Scientist: The target is a Cupin 2 conserved barrel domain protein from Leptotrichiaceae: MINEYGELVEVLMDDKIKVERITSNSNVTDFMISDLDEYVYILEGCSKLLVGEKEIFLKKDTGFFIPKNTEHKVTYTSSDCKWLCIFLKE

The starting nanobody binder is: EVQLLESGGGEVQPGGSLRLSCAASGFSVRDYALSWYRQAPGKQREWVSVIFTDGGTNYAESVKGRFTISRDNAKNTLYLQMSSLRAEDTAVYYCARKVRRSFRLIVGSWGQGTLVTVKP

Predicted complex (target, then binder):
């Protein structure tokens, strides 16, 4: 499914944990927030996030924990950038 | 028609206080997560605060302890109480309605903005 930002989003699991694989091609997003804790991991390419007020650069095989209720947006993705996004349910 | 109308901006001295209001129409404020954002001259728009449907809140680190987000469901209005204002708080402030997409909330509607100027 293509999201509002032109990215391919594949829901891999929606149960005790929620898992998406996202494919970006130089896409960026507007502001987003979740009521779930999120761990993002870069499978391919690289990206930049603004999390709260903090700018985070992620390259292949790195990840970042986004606490729930924390505003964030994607400010840069490489071509063929692939993410694994894991949301933690309590 | 979804509308968000901010008011309450103005000029204030450092250390002063202001309360911003965001009057909502076309939806009930109780049913949506709502946020405040701000944009200083020459800078990108930045997040300030959020209030969720369950009443939970969060704040950008730069405003924690100084700003309080709240809403009044009967008046269908979102508020931002700002205190201990600093020069770096000078910006146009926007309210926004969040809508759910997948496991995330995104901005669905923006207000028009209200200017807050903190004198040097």
């Amino acid at each position: 499914m293509i999201n509002e930002y032109g990215e391919l989003v594949e829901v891999l699991m929606d149960d005790k944990i929620k898992v998406e694989r996202i494919t970006s091609n130089s896409n960026v997003t507007d502001f987003m927030i979740s009521d779930l804790d999120e761990y993002v991991y870069i499978l391919e390419g690289c990206s930049k996030l603004l999390v709260g007020e903090k700018e985070i650069f992620l390259k292949k095989d790195t990840g970042f924990f986004i606490p729930k209720n924390t505003e964030h947006k994607v400010t840069y993705t490489s071509s063929d950038c692939k993410w694994l996004c894991i949301f933690l349910k309590e | 028609e979804v509308q968000l109308l901010e008011s309450g901006g103005g000029e204030v001295q450092p250390g002063g206080s202001l309360r911003l209001s965001c009057a909502a129409s076309g939806f009930s404020v109780r049913d949506y997560a709502l946020s405040w954002y701000r944009q200083a001259p020459g800078k990108q728009r930045e997040w300030v605060s959020v209030i969720f449907t369950d009443g939970g809140t969060n704040y950008a680190e730069s405003v924690k302890g100084r700003f309080t987000i709240s809403r009044d469901n009967a008046k269908n209005t979102l508020y931002l109480q700002m205190s201990s204002l600093r020069a770096e708080d000078t910006a146009v402030y926007y309210c926004a309605r969040k809508v759910r997409r997948s496991f995330r909330l995104i901005v669905g509607s923006w207000g028009q903005g209200t200017l807050v100027t903190v004198k040097p």

All structures and binding effects here are computed predictions, not measurements.

Numbering each chain sequentially, binder Arg104 in CDR3 forms salt bridges with target Glu20 and Glu38 and rests against Met32 and Phe87. Is Arg104Met worth it?

Colleague: Not for binding; little change is expected, so the starting design remains the current lead. Methionine touches target Met32 and Ser34, while the salt bridges go, as does binder Phe103's backbone hydrogen bond to target Ser34. Packing by a long side chain may make up for the lost charge.

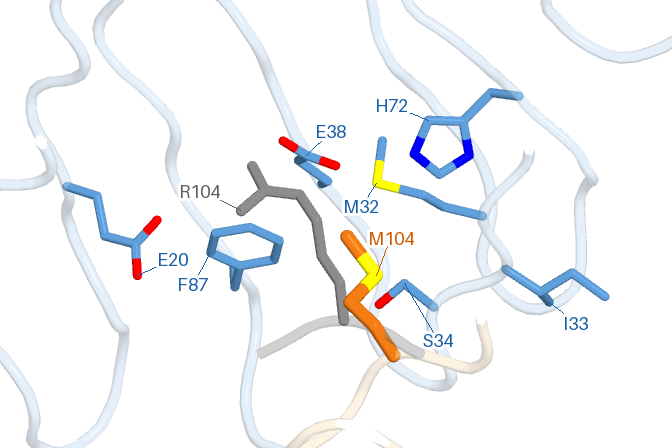
Arg104Met, with the old side chain gray, the new one orange, and target residues including Glu20, Met32 and Glu38 blue. Each close-up shows one of several predicted models, with close polar atoms joined by dashes; the discussion ignores those that don't recur across predictions.

Scientist: Binder Ile106 lies against target Glu4 and Met32. Is Ile106Arg a help, a hindrance or neither?

Colleague: A predicted hindrance. The mutant has no reliable pose, so I can only infer that this spot suits a compact hydrophobic group better than a long, charged one.

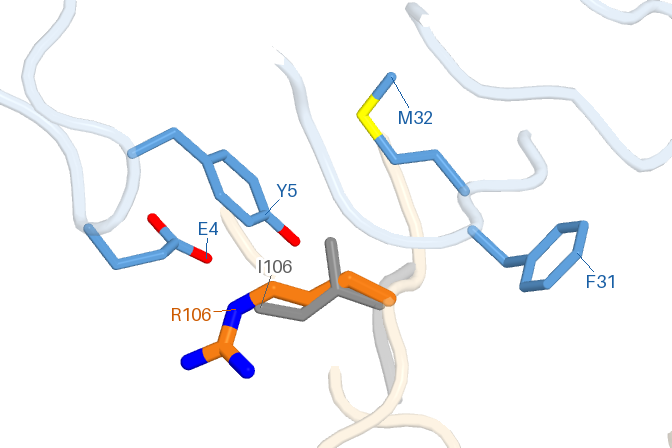
Ile106Arg, with target Glu4, Tyr5, Phe31 and Met32.

Scientist: Binder Lys98 in CDR3 makes a salt bridge with target Glu71. Does Lys98Ile retain less affinity than the current lead?

Colleague: Yes, it is predicted to retain far less. Its placement is uncertain, but isoleucine cannot pair with a carboxylate, which is a likely cause.

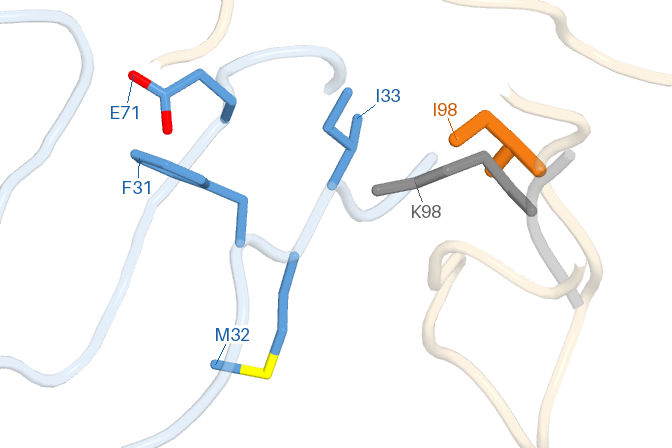
Lys98Ile, with target Phe31, Ile33 and Glu71.

Scientist: Arg104Ser replaces the binder arginine that reaches target Glu20, Glu38, Met32 and Phe87. How does binding shift, if at all?

Colleague: It shifts downward in the prediction, with no dependable structure. Since uncharged methionine is tolerated, serine's trouble is probably that it offers neither the salt bridges nor the bulk to pack.

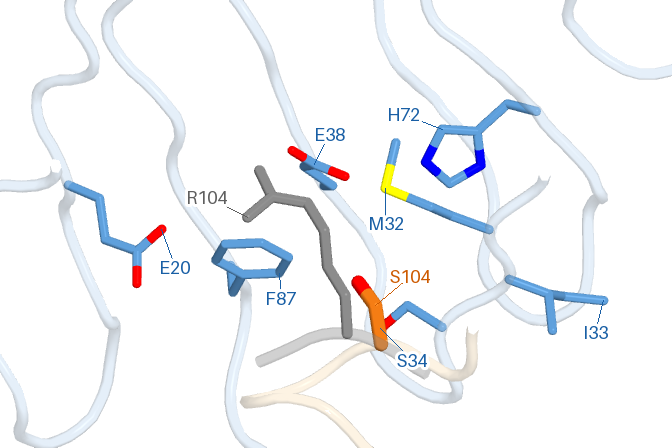
Arg104Ser, with target Glu20, Met32, Glu38 and Phe87.

Scientist: In CDR2, binder Asn58 hydrogen-bonds to the backbone of target Asn69. How would binding shift with Asn58Asp?

Colleague: It is expected to weaken greatly, and the contacts cannot be assigned. Aspartate is similar in shape, but its side chain cannot donate a hydrogen bond, and its charge may sit poorly against that backbone.

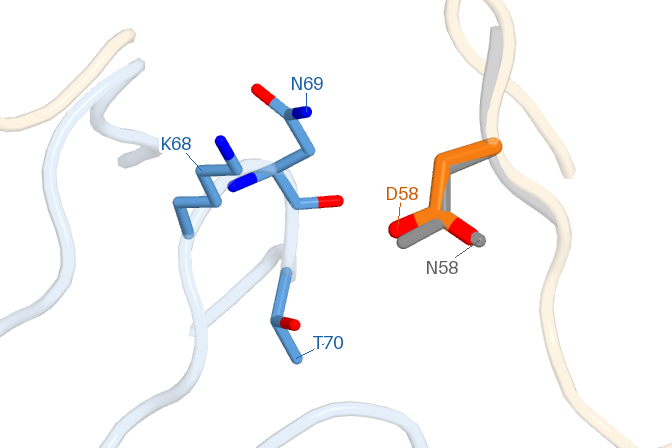
Asn58Asp laid onto the earlier design's pose, with target Lys68, Asn69 and Thr70.

Scientist: Lys98Asp reverses the binder charge that pairs with target Glu71. Is it worth pursuing?

Colleague: No, it is predicted to bind far worse. No trustworthy pose emerges, but an attraction to that glutamate has plausibly become a repulsion.

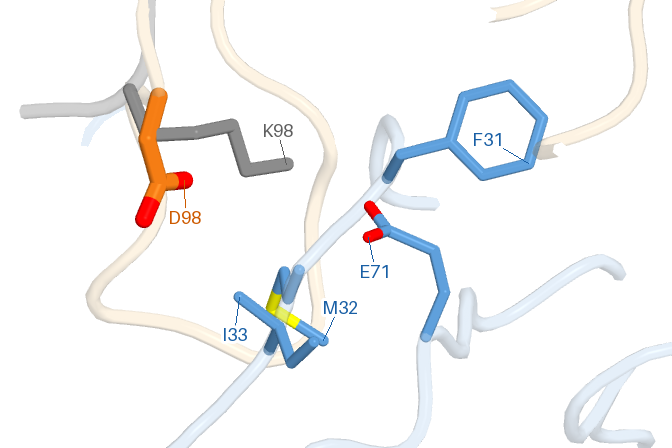
Lys98Asp laid onto the earlier design's pose, with target Phe31, Ile33 and Glu71.

Scientist: I'm thinking about Asn58Leu, which puts a hydrophobic group where the binder hydrogen-bonds to target Asn69. Worth it?

Colleague: Probably, yes. A gain in binding is predicted, and this mutant becomes the current lead. Leucine nestles against target Asn69. Binder Val107 gains a backbone-to-backbone hydrogen bond with target Phe31, and binder Trp110 now touches and hydrogen-bonds to target Asp30. Meanwhile, binder Val50 and Phe52 leave target Ile33, and Phe52 also leaves Asn69. Nonpolar packing seems to suit position 58, though the wider resettling may contribute.

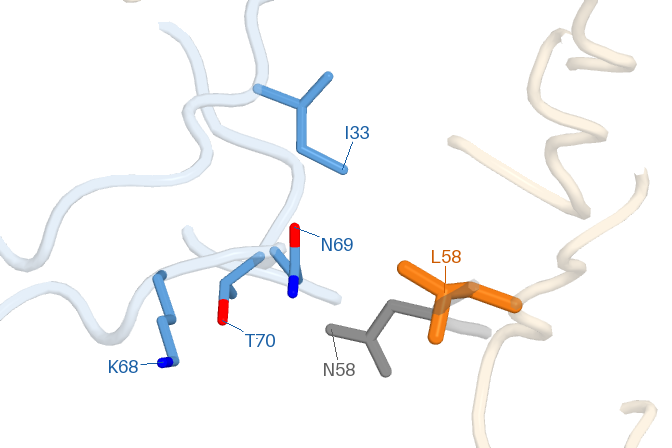
Asn58Leu, with target Ile33, Lys68, Asn69 and Thr70.

Scientist: With binder Leu58 now against target Asn69, what is your verdict on Leu58Met: help, hindrance or neither?

Colleague: Neither, really, by the prediction, so leucine stays. Methionine keeps that contact. Target Ile33 gains contact with binder Phe52 and Lys98 but loses its packing with Leu105, and binder Arg101 and Ile106 stop packing against target Glu4. Either hydrophobic side chain appears to fill the space.

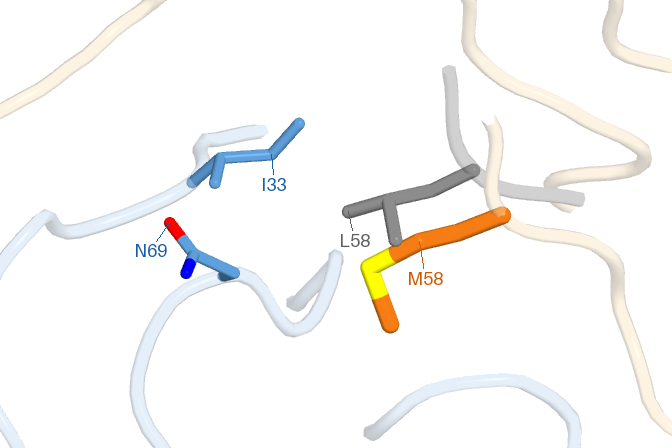
Leu58Met, with target Ile33 and Asn69.

Scientist: Leu58Ser puts a small polar group at the same contact with target Asn69. Does it retain less affinity than the current lead?

Colleague: Yes, its computed affinity is lower. Serine only grazes Asn69. Binder Phe52 returns to target Ile33 and Asn69, but binder Val107 loses its backbone bond to target Phe31, and binder Arg101 and Ile106 lose their packing with target Glu4. Serine is probably too short to stand in for leucine or methionine.

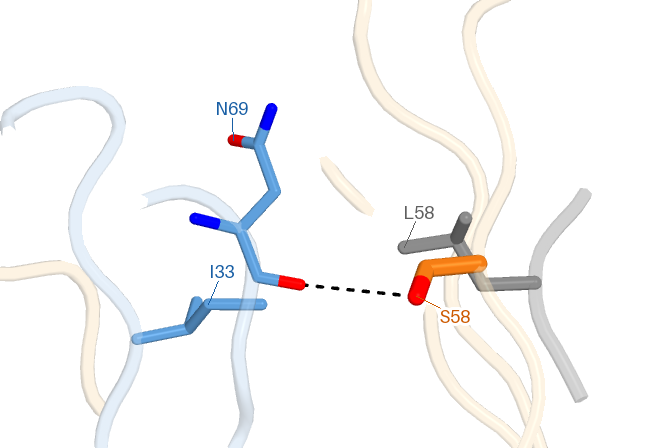
Leu58Ser, with target Ile33 and Asn69.

Scientist: Lys98Phe gives the binder an aromatic ring in place of its salt bridge to target Glu71. Can you tell me how binding shifts, if at all?

Colleague: Predicted binding shifts sharply downward, and the pose is unresolved. With isoleucine, aspartate and phenylalanine all so costly, the likeliest common cause is loss of the positive charge.

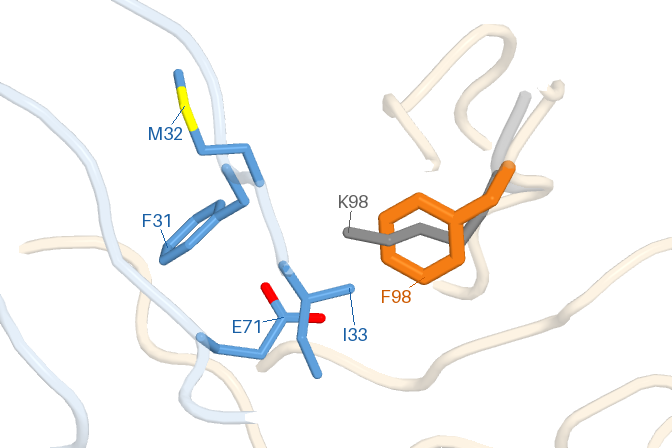
Lys98Phe laid onto the earlier design's pose, with target Phe31, Ile33 and Glu71.

Scientist: Binder Val107 touches target Asp30 and pairs its backbone with that of Phe31. What would happen if the binder took on Val107Trp?

Colleague: Binding is expected to weaken a great deal. There is no firm structure to inspect, but the large ring may crowd the site and keep the backbones apart.

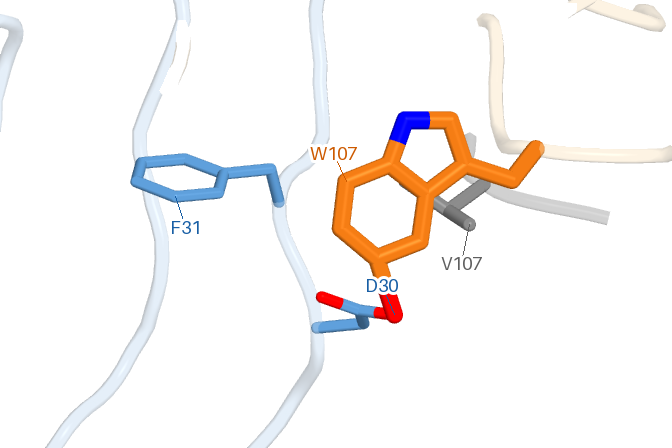
Val107Trp, with target Asp30 and Phe31.

Scientist: Binder Asp54 in CDR2 has no consistent contact with the target. Is Asp54Ser worth pursuing?

Colleague: No, it is modelled as binding worse. Serine makes no lasting contact either, so the contacts do not explain this result.

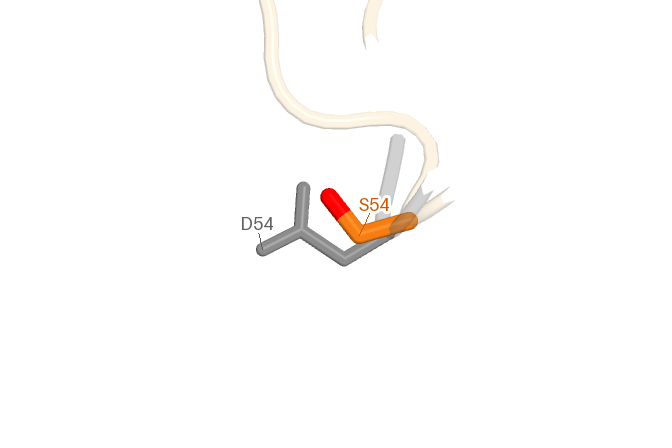
Asp54Ser, with no target residue close enough to be drawn.

Scientist: Binder Phe103 sits against target Lys18, Leu36 and Phe87, and its backbone hydrogen-bonds to Ser34. Is Phe103Tyr worth it?

Colleague: Not for binding; no real change is expected, and phenylalanine stays. Tyrosine keeps the contacts with target Lys18, Leu36 and Ser34, trades Phe87 for Lys89, and adds hydrogen bonds to Asp14 and Lys89. Those bonds may only repay the cost of taking polar groups out of water.

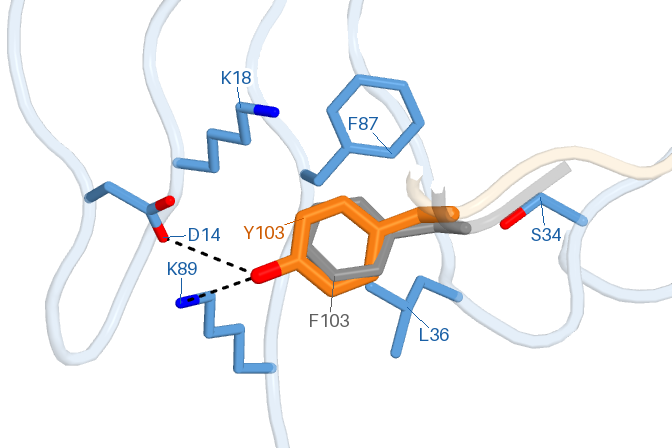
Phe103Tyr, with target Asp14, Lys18, Leu36, Phe87 and Lys89.

Scientist: Binder Ser102 just brushes target Lys18. Does Ser102Glu help, hinder or do neither?

Colleague: It is predicted to help, so the current lead now carries Asn58Leu + Ser102Glu. Glutamate forms a salt bridge with target Lys18, and binder Gln44 gains a hydrogen bond to target Glu55. The new attractions apparently outweigh the like charges of target Asp14 and Glu20 nearby.

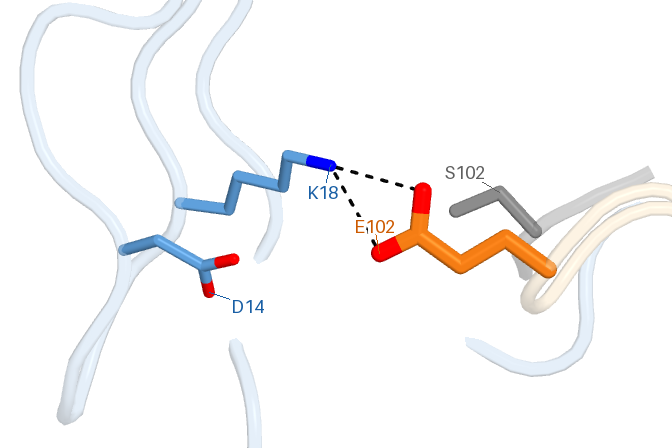
Ser102Glu, with target Asp14 and Lys18.

Scientist: Binder Leu105 meets target Ile33 through both packing and a hydrogen bond between backbones. Does Leu105Phe retain less affinity than the current lead?

Colleague: Yes, it is predicted to retain less. The backbone bond survives, but the packing goes. Elsewhere, binder Phe103 regains its bond to target Ser34, and target Glu20 pairs with binder Arg104 and is no longer close to binder Glu102. These changes seem insufficient to offset a ring that probably fits Ile33 less well than leucine does.

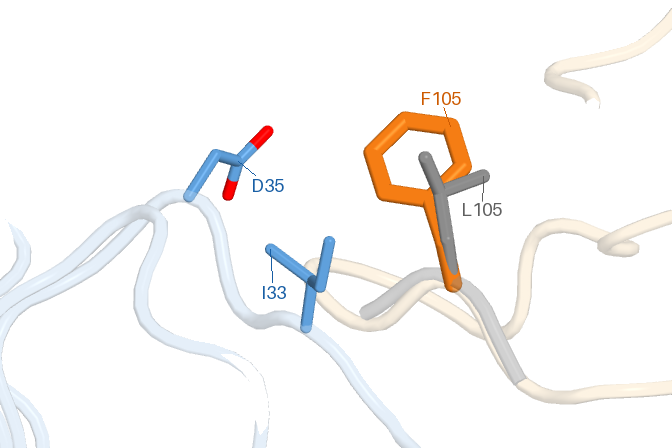
Leu105Phe, with target Ile33 and Asp35.

Scientist: In the current lead, binder Phe103 touches target Lys18, Leu36 and Phe87, and its backbone bonds to that of Asp35. How does binding shift, if at all, with Phe103Glu?

Colleague: Predicted binding hardly shifts, so the mutation is not kept. Glutamate touches the same three side chains, forms a salt bridge with target Lys18 and bonds through its backbone to Ser34, but lies near Asp14 and Glu20. Binder Arg104 gains a salt bridge to target Glu20, binder Arg100 loses one to target Asp35, and binder Glu102 is no longer near target Asp14. The gains and losses plausibly cancel.

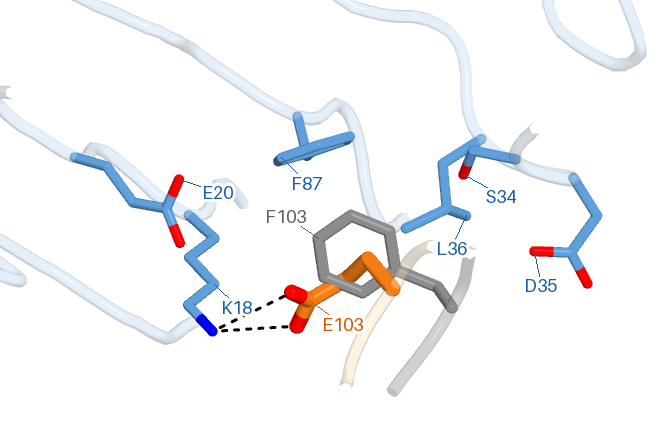
Phe103Glu, with target Lys18, Glu20, Leu36 and Phe87.

Scientist: Binder Arg100 forms that salt bridge with target Asp35. How would binding shift with Arg100Asn?

Colleague: It is expected to weaken. Asparagine finds no stable partner on the target, and binder Phe103's backbone bond moves from target Asp35 to Ser34. The shorter, neutral side chain probably loses the salt bridge without offering anything in return.

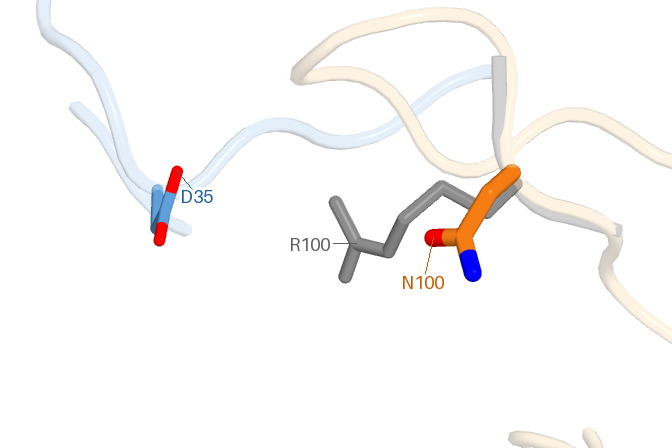
Arg100Asn, with target Asp35.

Scientist: Which design comes out best overall?

Colleague: The one with Asn58Leu + Ser102Glu, which is predicted to bind far better than the start, with moderate confidence in its modelled interface. Its sequence is: EVQLLESGGGEVQPGGSLRLSCAASGFSVRDYALSWYRQAPGKQREWVSVIFTDGGTLYAESVKGRFTISRDNAKNTLYLQMSSLRAEDTAVYYCARKVRREFRLIVGSWGQGTLVTVKP

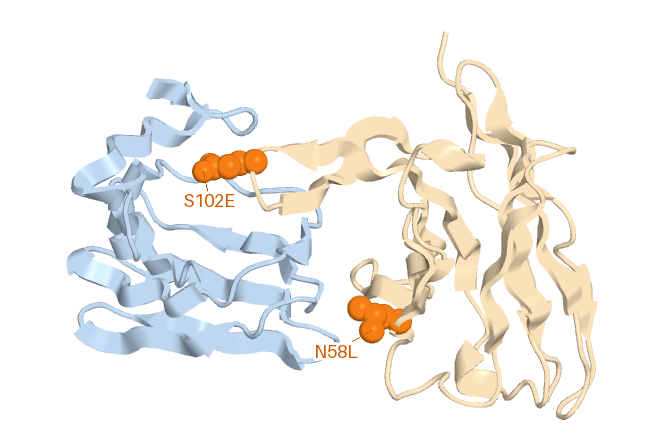
The whole final complex, with the target pale blue, the binder pale orange, and the Asn58Leu + Ser102Glu side chains as orange spheres.

Scientist: So what does this target want from a binder?

Colleague: The predictions favor a CDR3 whose backbone pairs with target Phe31, Ile33 and Asp35, supported by matched charges. That means binder Lys98 facing target Glu71 above all, along with Arg100 facing target Asp35 and Glu102 facing target Lys18. They also favor aliphatic side chains on the binder: leucine or methionine at 58 against target Asn69, plus Leu105, Ile106 and Val107. Binder framework residues Tyr37, Trp47 and Trp110 cover the patch of target Asp30, Phe31 and Glu71, though no mutant tests them.

There is more freedom at binder position 103, which accepts phenylalanine, tyrosine or glutamate, and at 104, where either long side chain, arginine or methionine, serves. The predictions argue against removing the positive charge at 98 or 100, placing aspartate at 58 or serine at 54, 58 or 104, and introducing arginine at 106 or bulky rings at 105 and 107.